# Reshaping a minibinder for an acyl carrier protein

The target is an acyl carrier protein from Sphingomonadales, or possibly one domain of it.

Target sequence: MTRDIESVVVEAIRKVAKLVDRDTALTRDTALIEEQLLDSIELLQLVMELEKAYGIEIPLEELAPENFADIGALARLVCRHLGGRAPER

Starting binder sequence: SSFDIMLKLIQAVKDEILSSDITEEELEAVVRETIKETLDELGVGVSEEELEEYVELSNKLGKRILRKKNQ

The predicted pose of the binder on its target:
Amino acid sequence: MTRDIESVVVEAIRKVAKLVDRDTALTRDTALIEEQLLDSIELLQLVMELEKAYGIEIPLEELAPENFADIGALARLVCRHLGGRAPER
Amino acid sequence: SSFDIMLKLIQAVKDEILSSDITEEELEAVVRETIKETLDELGVGVSEEELEEYVELSNKLGKRILRKKNQ
């Protein structure tokens, strides 16, 4: 069974974020920057966790506010860097 | 914001590695000093444990940058 990228992003957030507990709702529209769910080291950990999960390297130039606006935006960033792989259906 | 701090740390490490002839042996020391300087400039106080976490992650990033520079 192939897991979708948004689910992997949510799992990565729960792994690294000390302030996110089991009761914190995480959806594709959850604002990552505005809600301050992650401190600066946790944000870097999140990027590296996603790179590890997919075996990719996200260019540092792609670490921009629009790509971190919400979970959906971050998932789309990851998707763009899957090395020319077709999105899984 | 936490995102801005992350970006400033990443940029500081990248700039230092790209502007200097740093060996892999020197990398951790350079990264550590760069992180300490950047956090101090931003007014961000951190515990010794937090500093070590920043350094550990930044060192992984620095190795990536250094290897690309040397290719």
């Amino acid at each position: 069974m192939t897991r979708d990228i948004e689910s992997v992003v949510v799992e990565a957030i729960r792994k690294v974020a000390k302030l996110v507990d089991r009761d914190t709702a995480l959806t594709r529209d959850t604002a990552l920057i505005e809600e301050q769910l992650l401190d600066s080291i946790e944000l870097l950990q999140l990027v590296m966790e996603l790179e590890k999960a997919y075996g990719i390297e996200i260019p540092l130039e792609e670490l921009a506010p629009e790509n971190f606006a919400d979970i959906g935006a971050l998932a789309r960033l990851v998707c763009r860097h899957l090395g020319g792989r077709a999105p899984e259906r | 914001s936490s995102f801005d701090i992350m970006l400033k740390l990443i940029q500081a490490v990248k700039d230092e590695i790209l502007s200097s002839d740093i060996t892999e042996e020197e990398l951790e020391a350079v990264v550590r000093e760069t992180i300490k300087e950047t956090l101090d400039e931003l007014g961000v106080g951190v515990s010794e444990e937090e500093l070590e976490e920043y350094v550990e992650l930044s060192n992984k990033l620095g190795k990536r940058i250094l290897r690309k520079k040397n290719q």

All structures and outcomes here are computed predictions, and none has been tested by experiment.

## E26→D

In the starting design, our initial baseline, E26 sits in the binder's second helix and makes no lasting contact with the target. Does E26→D damage the interface?

No, predicted binding holds. D26 also stays clear of the target, so shortening this acidic side chain probably changes little that matters. The baseline stays.

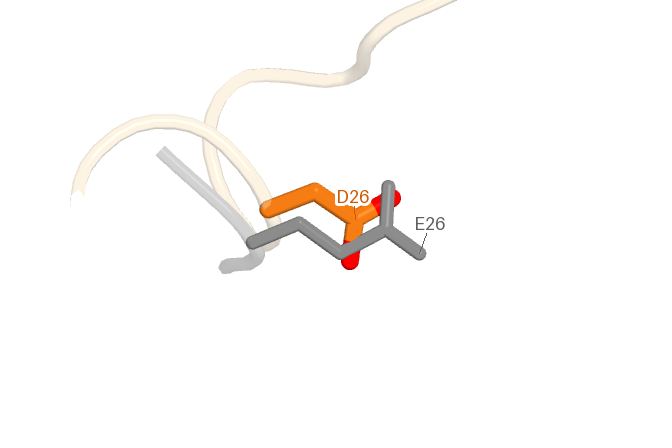
E26→D has no target residue near enough to draw; close-ups show the old side chain in gray, the new one in orange and target residues in blue. Each close-up shows one of several predicted models, with close polar atoms joined by dashes; the text follows the consensus of the predictions, so the two can differ.

## E53→K and R64→S

In the binder's third helix, E53 rests against target I41, while R64 forms salt bridges with target E51 and E57. Would the binder bind better or worse after E53→K and R64→S?

Far worse, the prediction says. K53 still meets I41, but S64 offers only a hydrogen bond to E57. Small gains elsewhere, including binder I10 against target L63, do not compensate. Losing a positive charge beside these glutamates is the likely cause, though the replacements are not separated here. Neither is kept.

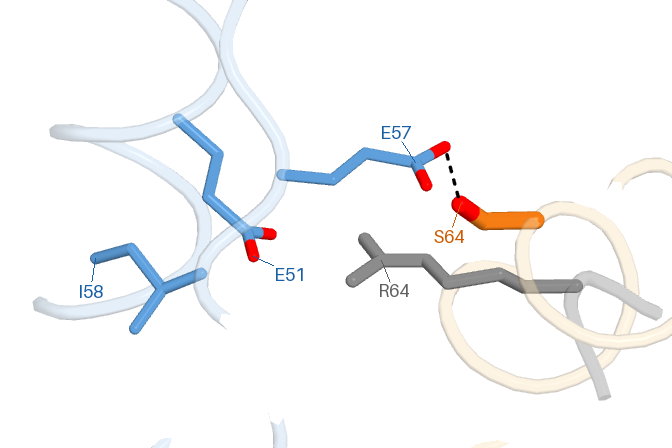
R64→S is shown with target E51, E57 and I58.

## L7→M

L7, in the binder's first helix, lies against L63 in a target loop. Does the L7→M variant show enhanced affinity over the baseline?

No, predicted affinity is comparable. M7 touches the same leucine, suggesting that a flexible nonpolar chain can stand in for a branched one here. The baseline keeps L7.

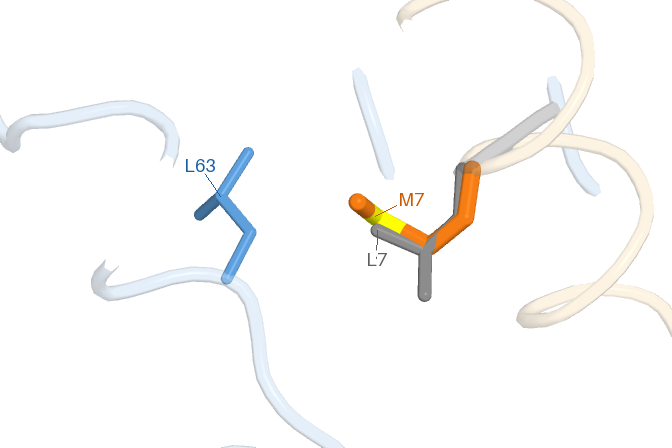
L7→M is shown with target L63.

## S2→N and E53→K

At the start of the binder's first helix, S2 hydrogen-bonds to the backbone of target L38 and touches D39 and S40. Binder E53 contacts target I41. What's the binding verdict on S2→N with E53→K?

Favorable: stronger predicted binding. N2 preserves the hydrogen bond and now lies against L38 and D39, while K53 stays on I41. Asparagine may fit this loop more closely, and lysine may suit an acidic target, but neither can take sole credit. This variant becomes the baseline.

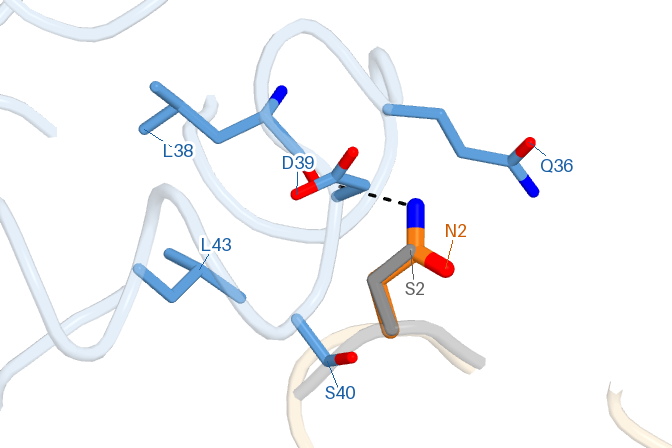
S2→N is shown with target Q36, L38, D39, S40 and L43.

## L57→M and R64→Q

Binder L57, in the third helix, sits against target L44 and Q45, and binder R64 pairs with target E51 and E57. Do L57→M and R64→Q reduce how well the binder holds on?

Yes, the modelled hold is greatly reduced. M57 keeps the leucine's partners and adds target M48, but Q64 loses the salt bridges and only grazes M48. This variant and the earlier serine variant both remove the arginine's charge and both fare badly, which points toward position 64 without clearing M57. The baseline stands.

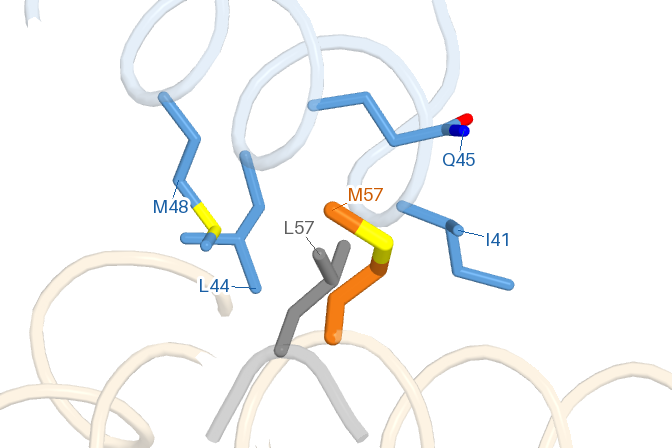
L57→M is shown with target I41, L44, Q45 and M48.

## N2→R

Binder N2 nestles against target L38 and D39, hydrogen-bonding to the L38 backbone. Can you tell whether N2→R damages the interface?

It does: predicted binding suffers badly. R2 still touches D39, but forms no salt bridge with it and loses the hydrogen bond. Arginine is probably too long to place its polar end where serine and asparagine do, so a nearby acid is not reason enough to add a positive charge. N2 stays.

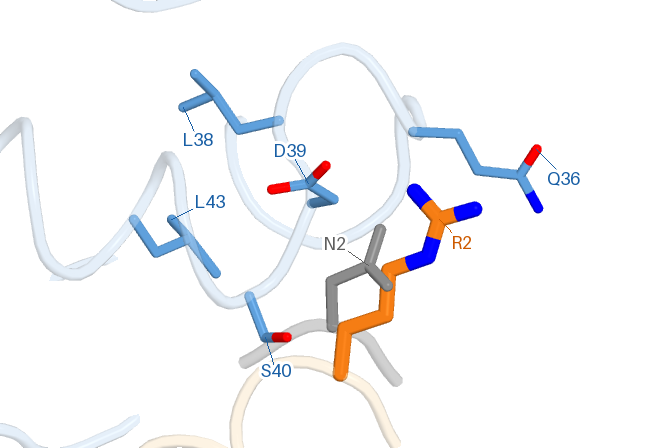
N2→R is shown with target Q36, L38, D39, S40 and L43.

## K53→E and Y54→H

The binder's third-helix neighbors K53 and Y54 both touch target I41, and Y54 also hydrogen-bonds to target S40. Would binding be better or worse after K53→E and Y54→H?

Neither, it is expected to be similar. E53 remains on I41, and H54 keeps the hydrogen bond while resting on S40 and I41. A smaller polar ring seems able to do the tyrosine's job, and the charge at 53 may matter little, although opposing effects could cancel. The baseline is unchanged.

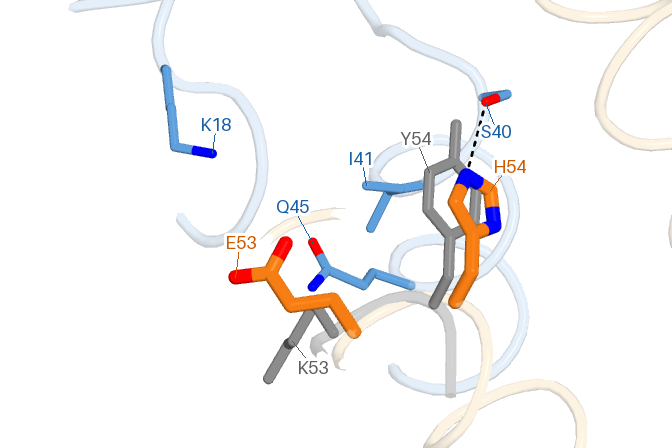
Y54→H and K53→E are shown with target K18, S40, I41 and Q45.

## L7→M and I10→M

Along the binder's first helix, L7 meets target L63, and I10 meets target L44 and L60. Does the variant with L7→M and I10→M show enhanced affinity?

No, predicted affinity is sharply diminished. Both methionines keep the old partners, while target L60 loses binder L61 and picks up binder K14. Since L7→M alone was tolerated in the starting design, suspicion falls on I10→M or the combination. Compact isoleucine may support the surrounding packing better, but the contacts hardly explain so large a drop. Both replacements are discarded.

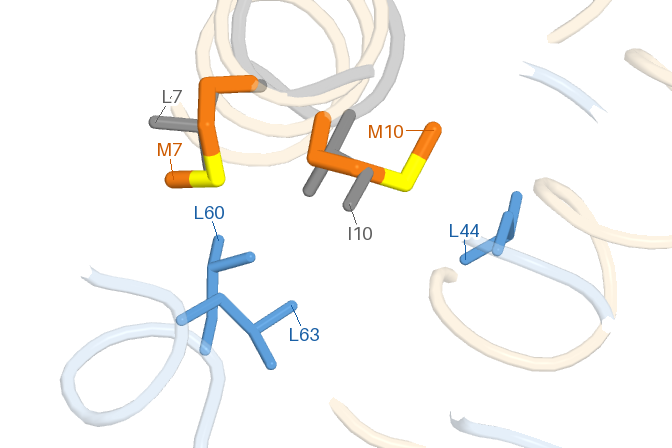
I10→M and L7→M are shown with target L44, L60 and L63.

## L7→F and L61→F

Binder L7 contacts target L63, and binder L61, in the third helix, contacts target L60. What's the verdict on L7→F with L61→F?

Unfavorable: weaker predicted binding. F61 spreads across target L44, M48 and L60, but F7 scarcely reaches L63, and binder F3 loses target L43. The bulky rings may push the first helix out of its fit, though either could be responsible. The baseline keeps both leucines.

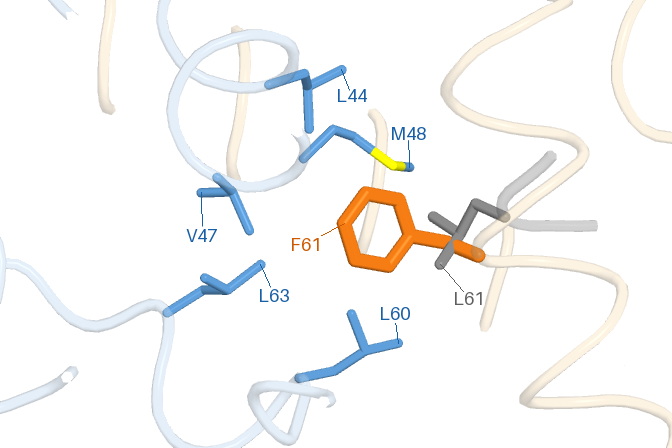
L61→F is shown with target L44, V47, M48, L60 and L63.

## I5→W and K68→E

Binder I5, in the first helix, leans on target S40. Late in the third helix, binder K68 forms a salt bridge with E57 in a target loop. Do I5→W and K68→E loosen the binder's hold?

Yes, the computed hold is much weaker. W5 only brushes S40, and E68 puts a negative charge beside the negative E57. Trading attraction for repulsion is a likely cause, and a poorly seated tryptophan may add to it. Neither replacement is carried forward.

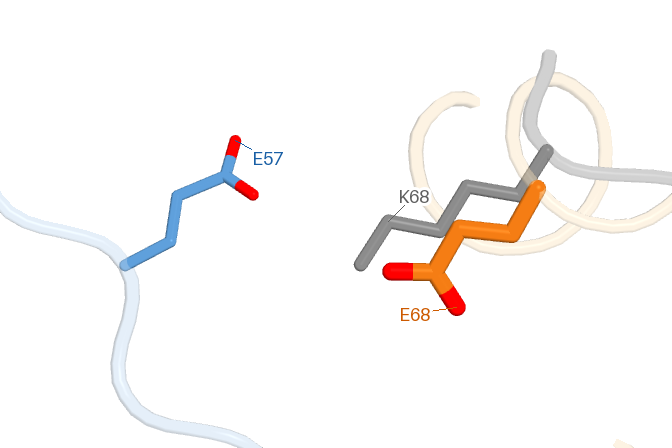
K68→E is shown with target E57.

## F3→P

F3, early in the binder's first helix, fits among target I33, L43, A64, P65 and F68. Would you say F3→P damages the interface?

Yes, predicted binding suffers severely. The variant has no reliably modelled position on the target, so its contacts cannot be read. Proline is probably too small to fill this largely nonpolar pocket, and it also constrains the backbone. F3 remains in the baseline.

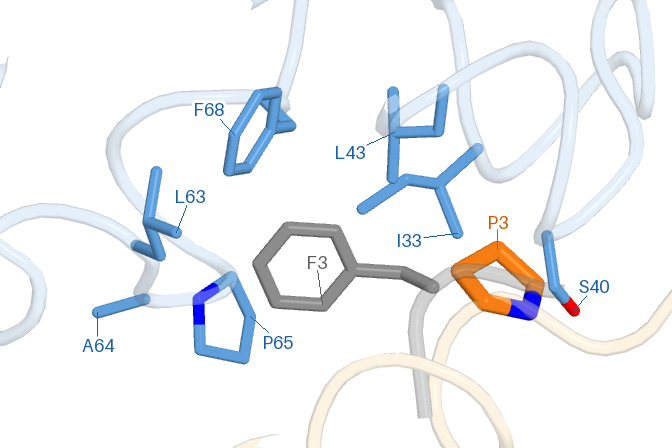
F3→P is shown with target I33, S40, L43, L63, A64, P65 and F68.

## E50→Q

Binder E50, in the third helix, just grazes target I41. Would the binder do better or worse after E50→Q?

Neither, predicted binding is about the same. Q50 settles more fully against I41, but neither this nor the removal of the charge brings a clear benefit, perhaps because the position is at the rim of the interface. E50 stays.

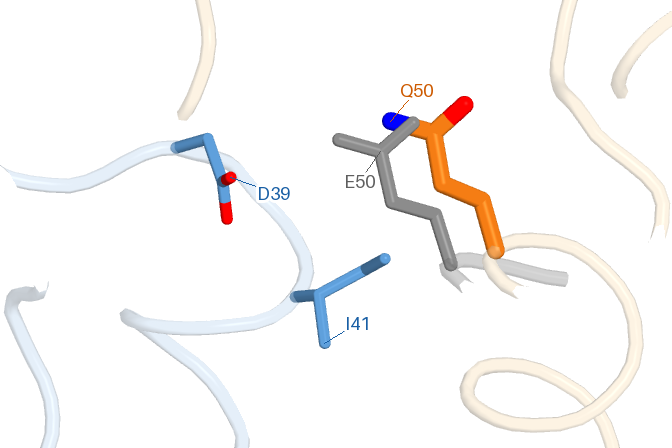
E50→Q is shown with target D39 and I41.

## N2→T and S58→Q

Binder N2 hydrogen-bonds to the target's L38 backbone, while binder S58, in the third helix, has no persistent target contact. Does the variant with N2→T and S58→Q improve on the baseline's affinity?

No, modelled affinity is comparable. T2 retains the hydrogen bond and touches target D39 and S40, and Q58 lightly brushes target L44. Threonine fits the idea that position 2 suits a short polar side chain, though the pair could hide offsetting effects. The baseline stands.

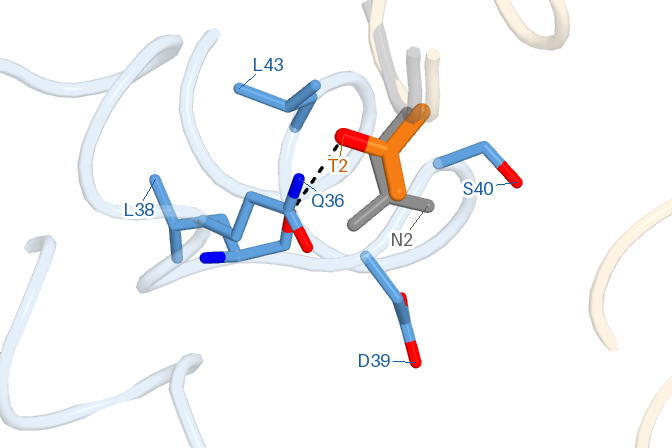
N2→T is shown with target Q36, L38, D39, S40 and L43.

## Y54→H and L61→I

Binder Y54 hydrogen-bonds to target S40 and rests on I41, and binder L61 touches target L60. What's the binding verdict on Y54→H with L61→I?

Favorable: binding is predicted to strengthen. H54 keeps the hydrogen bond and lies against S40 and I41, while I61 reaches target L44, M48 and L60. Binder R64 loses its salt bridge to target E57.

Phenylalanine at 61 reached the same residues in a weaker variant, so reach alone is no guarantee. Isoleucine may cover this nonpolar patch with less crowding, but its effect is not isolated from the histidine's. Both replacements enter the baseline.

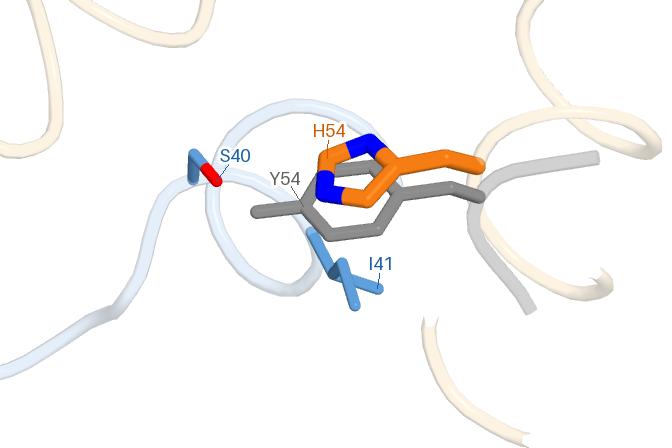
Y54→H is shown with target S40 and I41.

## S58→Q

In this baseline, binder S58 still makes no regular contact with the target. Does S58→Q on its own reduce how well the binder holds on?

No, the predicted hold becomes firmer. Q58 only skims target L44, and binder L57 gains target I41. Meanwhile binder M6 and H54 lose contact with target S40, including the histidine's hydrogen bond.

These shifts do not clearly explain the gain. Glutamine favors helices more than serine does and may steady this one, but the same replacement brought no net gain alongside N2→T, so context probably matters. This variant is the new baseline.

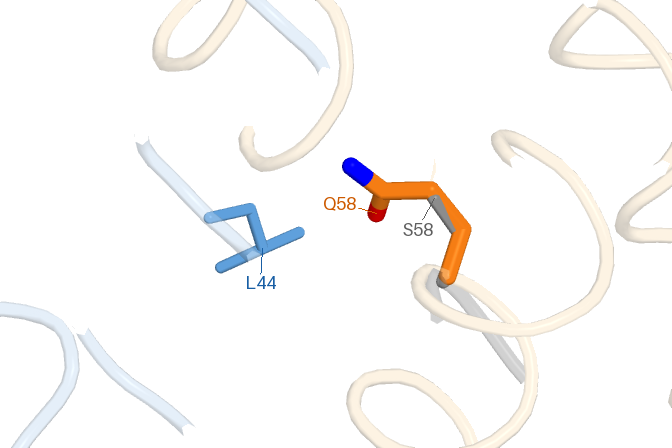
S58→Q is shown with target L44.

## F3→P and K53→Q

Binder F3 occupies the pocket lined by target I33, L43, A64, P65 and F68, and binder K53 touches target I41. Do F3→P and K53→Q together damage the interface?

Yes, binding likely suffers in the prediction. Q53 stays on I41, but P3 reaches only I33 and L43. Binder M6 and L7 pick up target F68 and P65, respectively, apparently without making up for the missing ring. Given the earlier result for F3→P alone, the underfilled pocket is the likely cause. The baseline is retained.

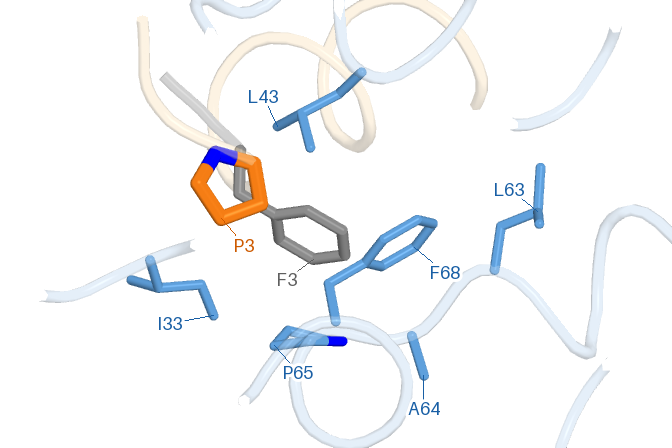
F3→P is shown with target I33, L43, L63, A64, P65 and F68.

## K53→N

Binder K53 lies on target I41 and has no salt bridge to the target. Would binding be better or worse after K53→N?

Neither, it should be similar by prediction. The shorter, neutral N53 still touches I41, suggesting that neither the length nor the charge of lysine is needed. The baseline keeps K53.

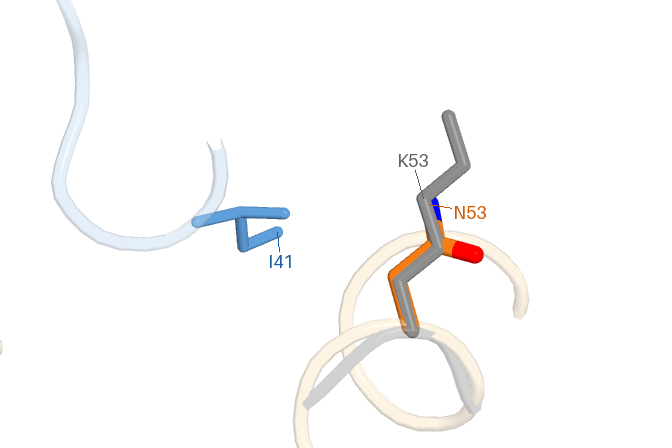
K53→N is shown with target I41.

## T34→I and K53→Q

T34, in the binder's second helix, has no sustained target contact, while binder K53 meets target I41. Does the variant with T34→I and K53→Q show enhanced affinity?

No, computed affinity is comparable. I34 stays away from the target, and Q53 preserves the I41 contact. Position 53 again looks tolerant, which supports blaming the proline for the loss with F3→P and K53→Q. Neither replacement is adopted.

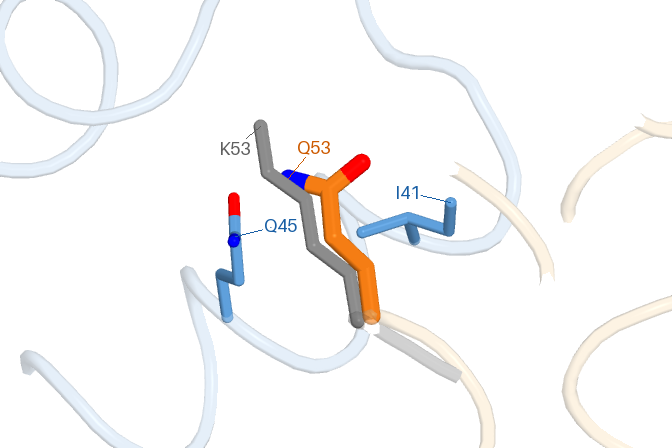
K53→Q is shown with target I41 and Q45.

## M6→L

M6, in the binder's first helix, rests on L43 and L44 of a target helix. What's the verdict on M6→L?

Indifferent: no real change in predicted binding. L6 keeps both partners, and binder F3 adds a contact with target L63. Either medium-sized nonpolar side chain seems to suit this surface. M6 stays.

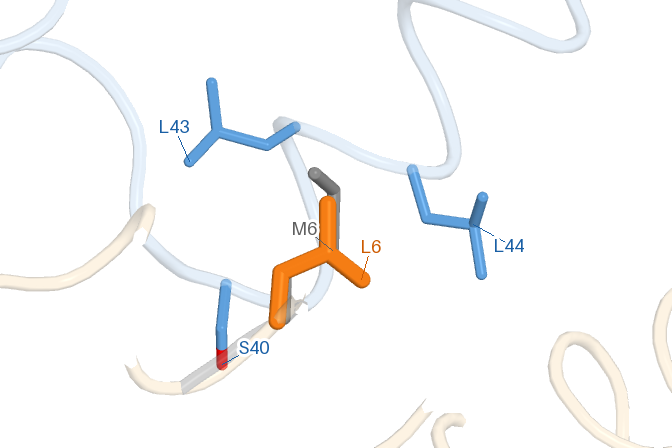
M6→L is shown with target S40, L43 and L44.

## What this target wants from a binder

The best design carries S2→N, E53→K, Y54→H, S58→Q and L61→I. It is predicted to bind far better than the starting design, with a confidently modelled interface.

Final binder sequence: SNFDIMLKLIQAVKDEILSSDITEEELEAVVRETIKETLDELGVGVSEEELEKHVELQNKIGKRILRKKNQ

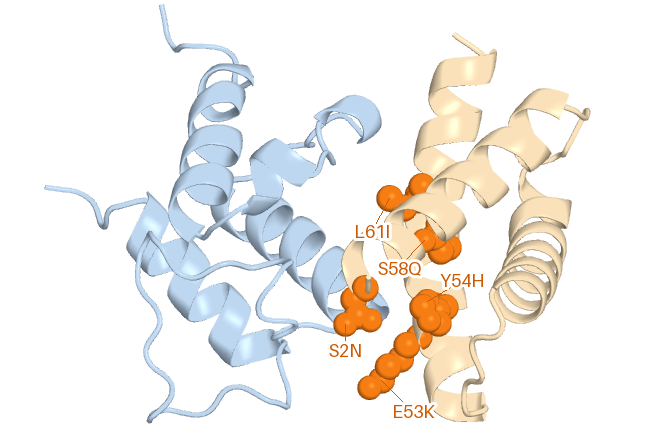
The whole final complex is shown with the target in pale blue, the binder in pale orange and the side chains that differ from the start as orange spheres.

The predictions favor a nonpolar center built from the binder's first and third helices. Binder F3 supplies a large ring for the pocket around target I33, L43, P65 and F68. Medium-sized nonpolar side chains at binder positions 6, 7, 57, 61 and 65 cover target L43, L44, M48, L60 and L63. Isoleucine is favored at binder position 10, and at 61 when paired with H54.

At the edges, the predictions favor a short polar residue at binder position 2 that can hydrogen-bond to the target's L38 backbone, and positive charge facing target E51 and E57, supplied by binder R64, R67 and K68. Binder positions 50, 53 and 54, around target I41, accept several polar side chains. Q58 helps in the final setting, for unclear reasons.

The predictions argue against proline at binder position 3 and arginine at 2. On the evidence of paired replacements, they also discourage removing the charge at 64, reversing it at 68, placing methionine at 10, and introducing bulky rings at 5, 7 or 61.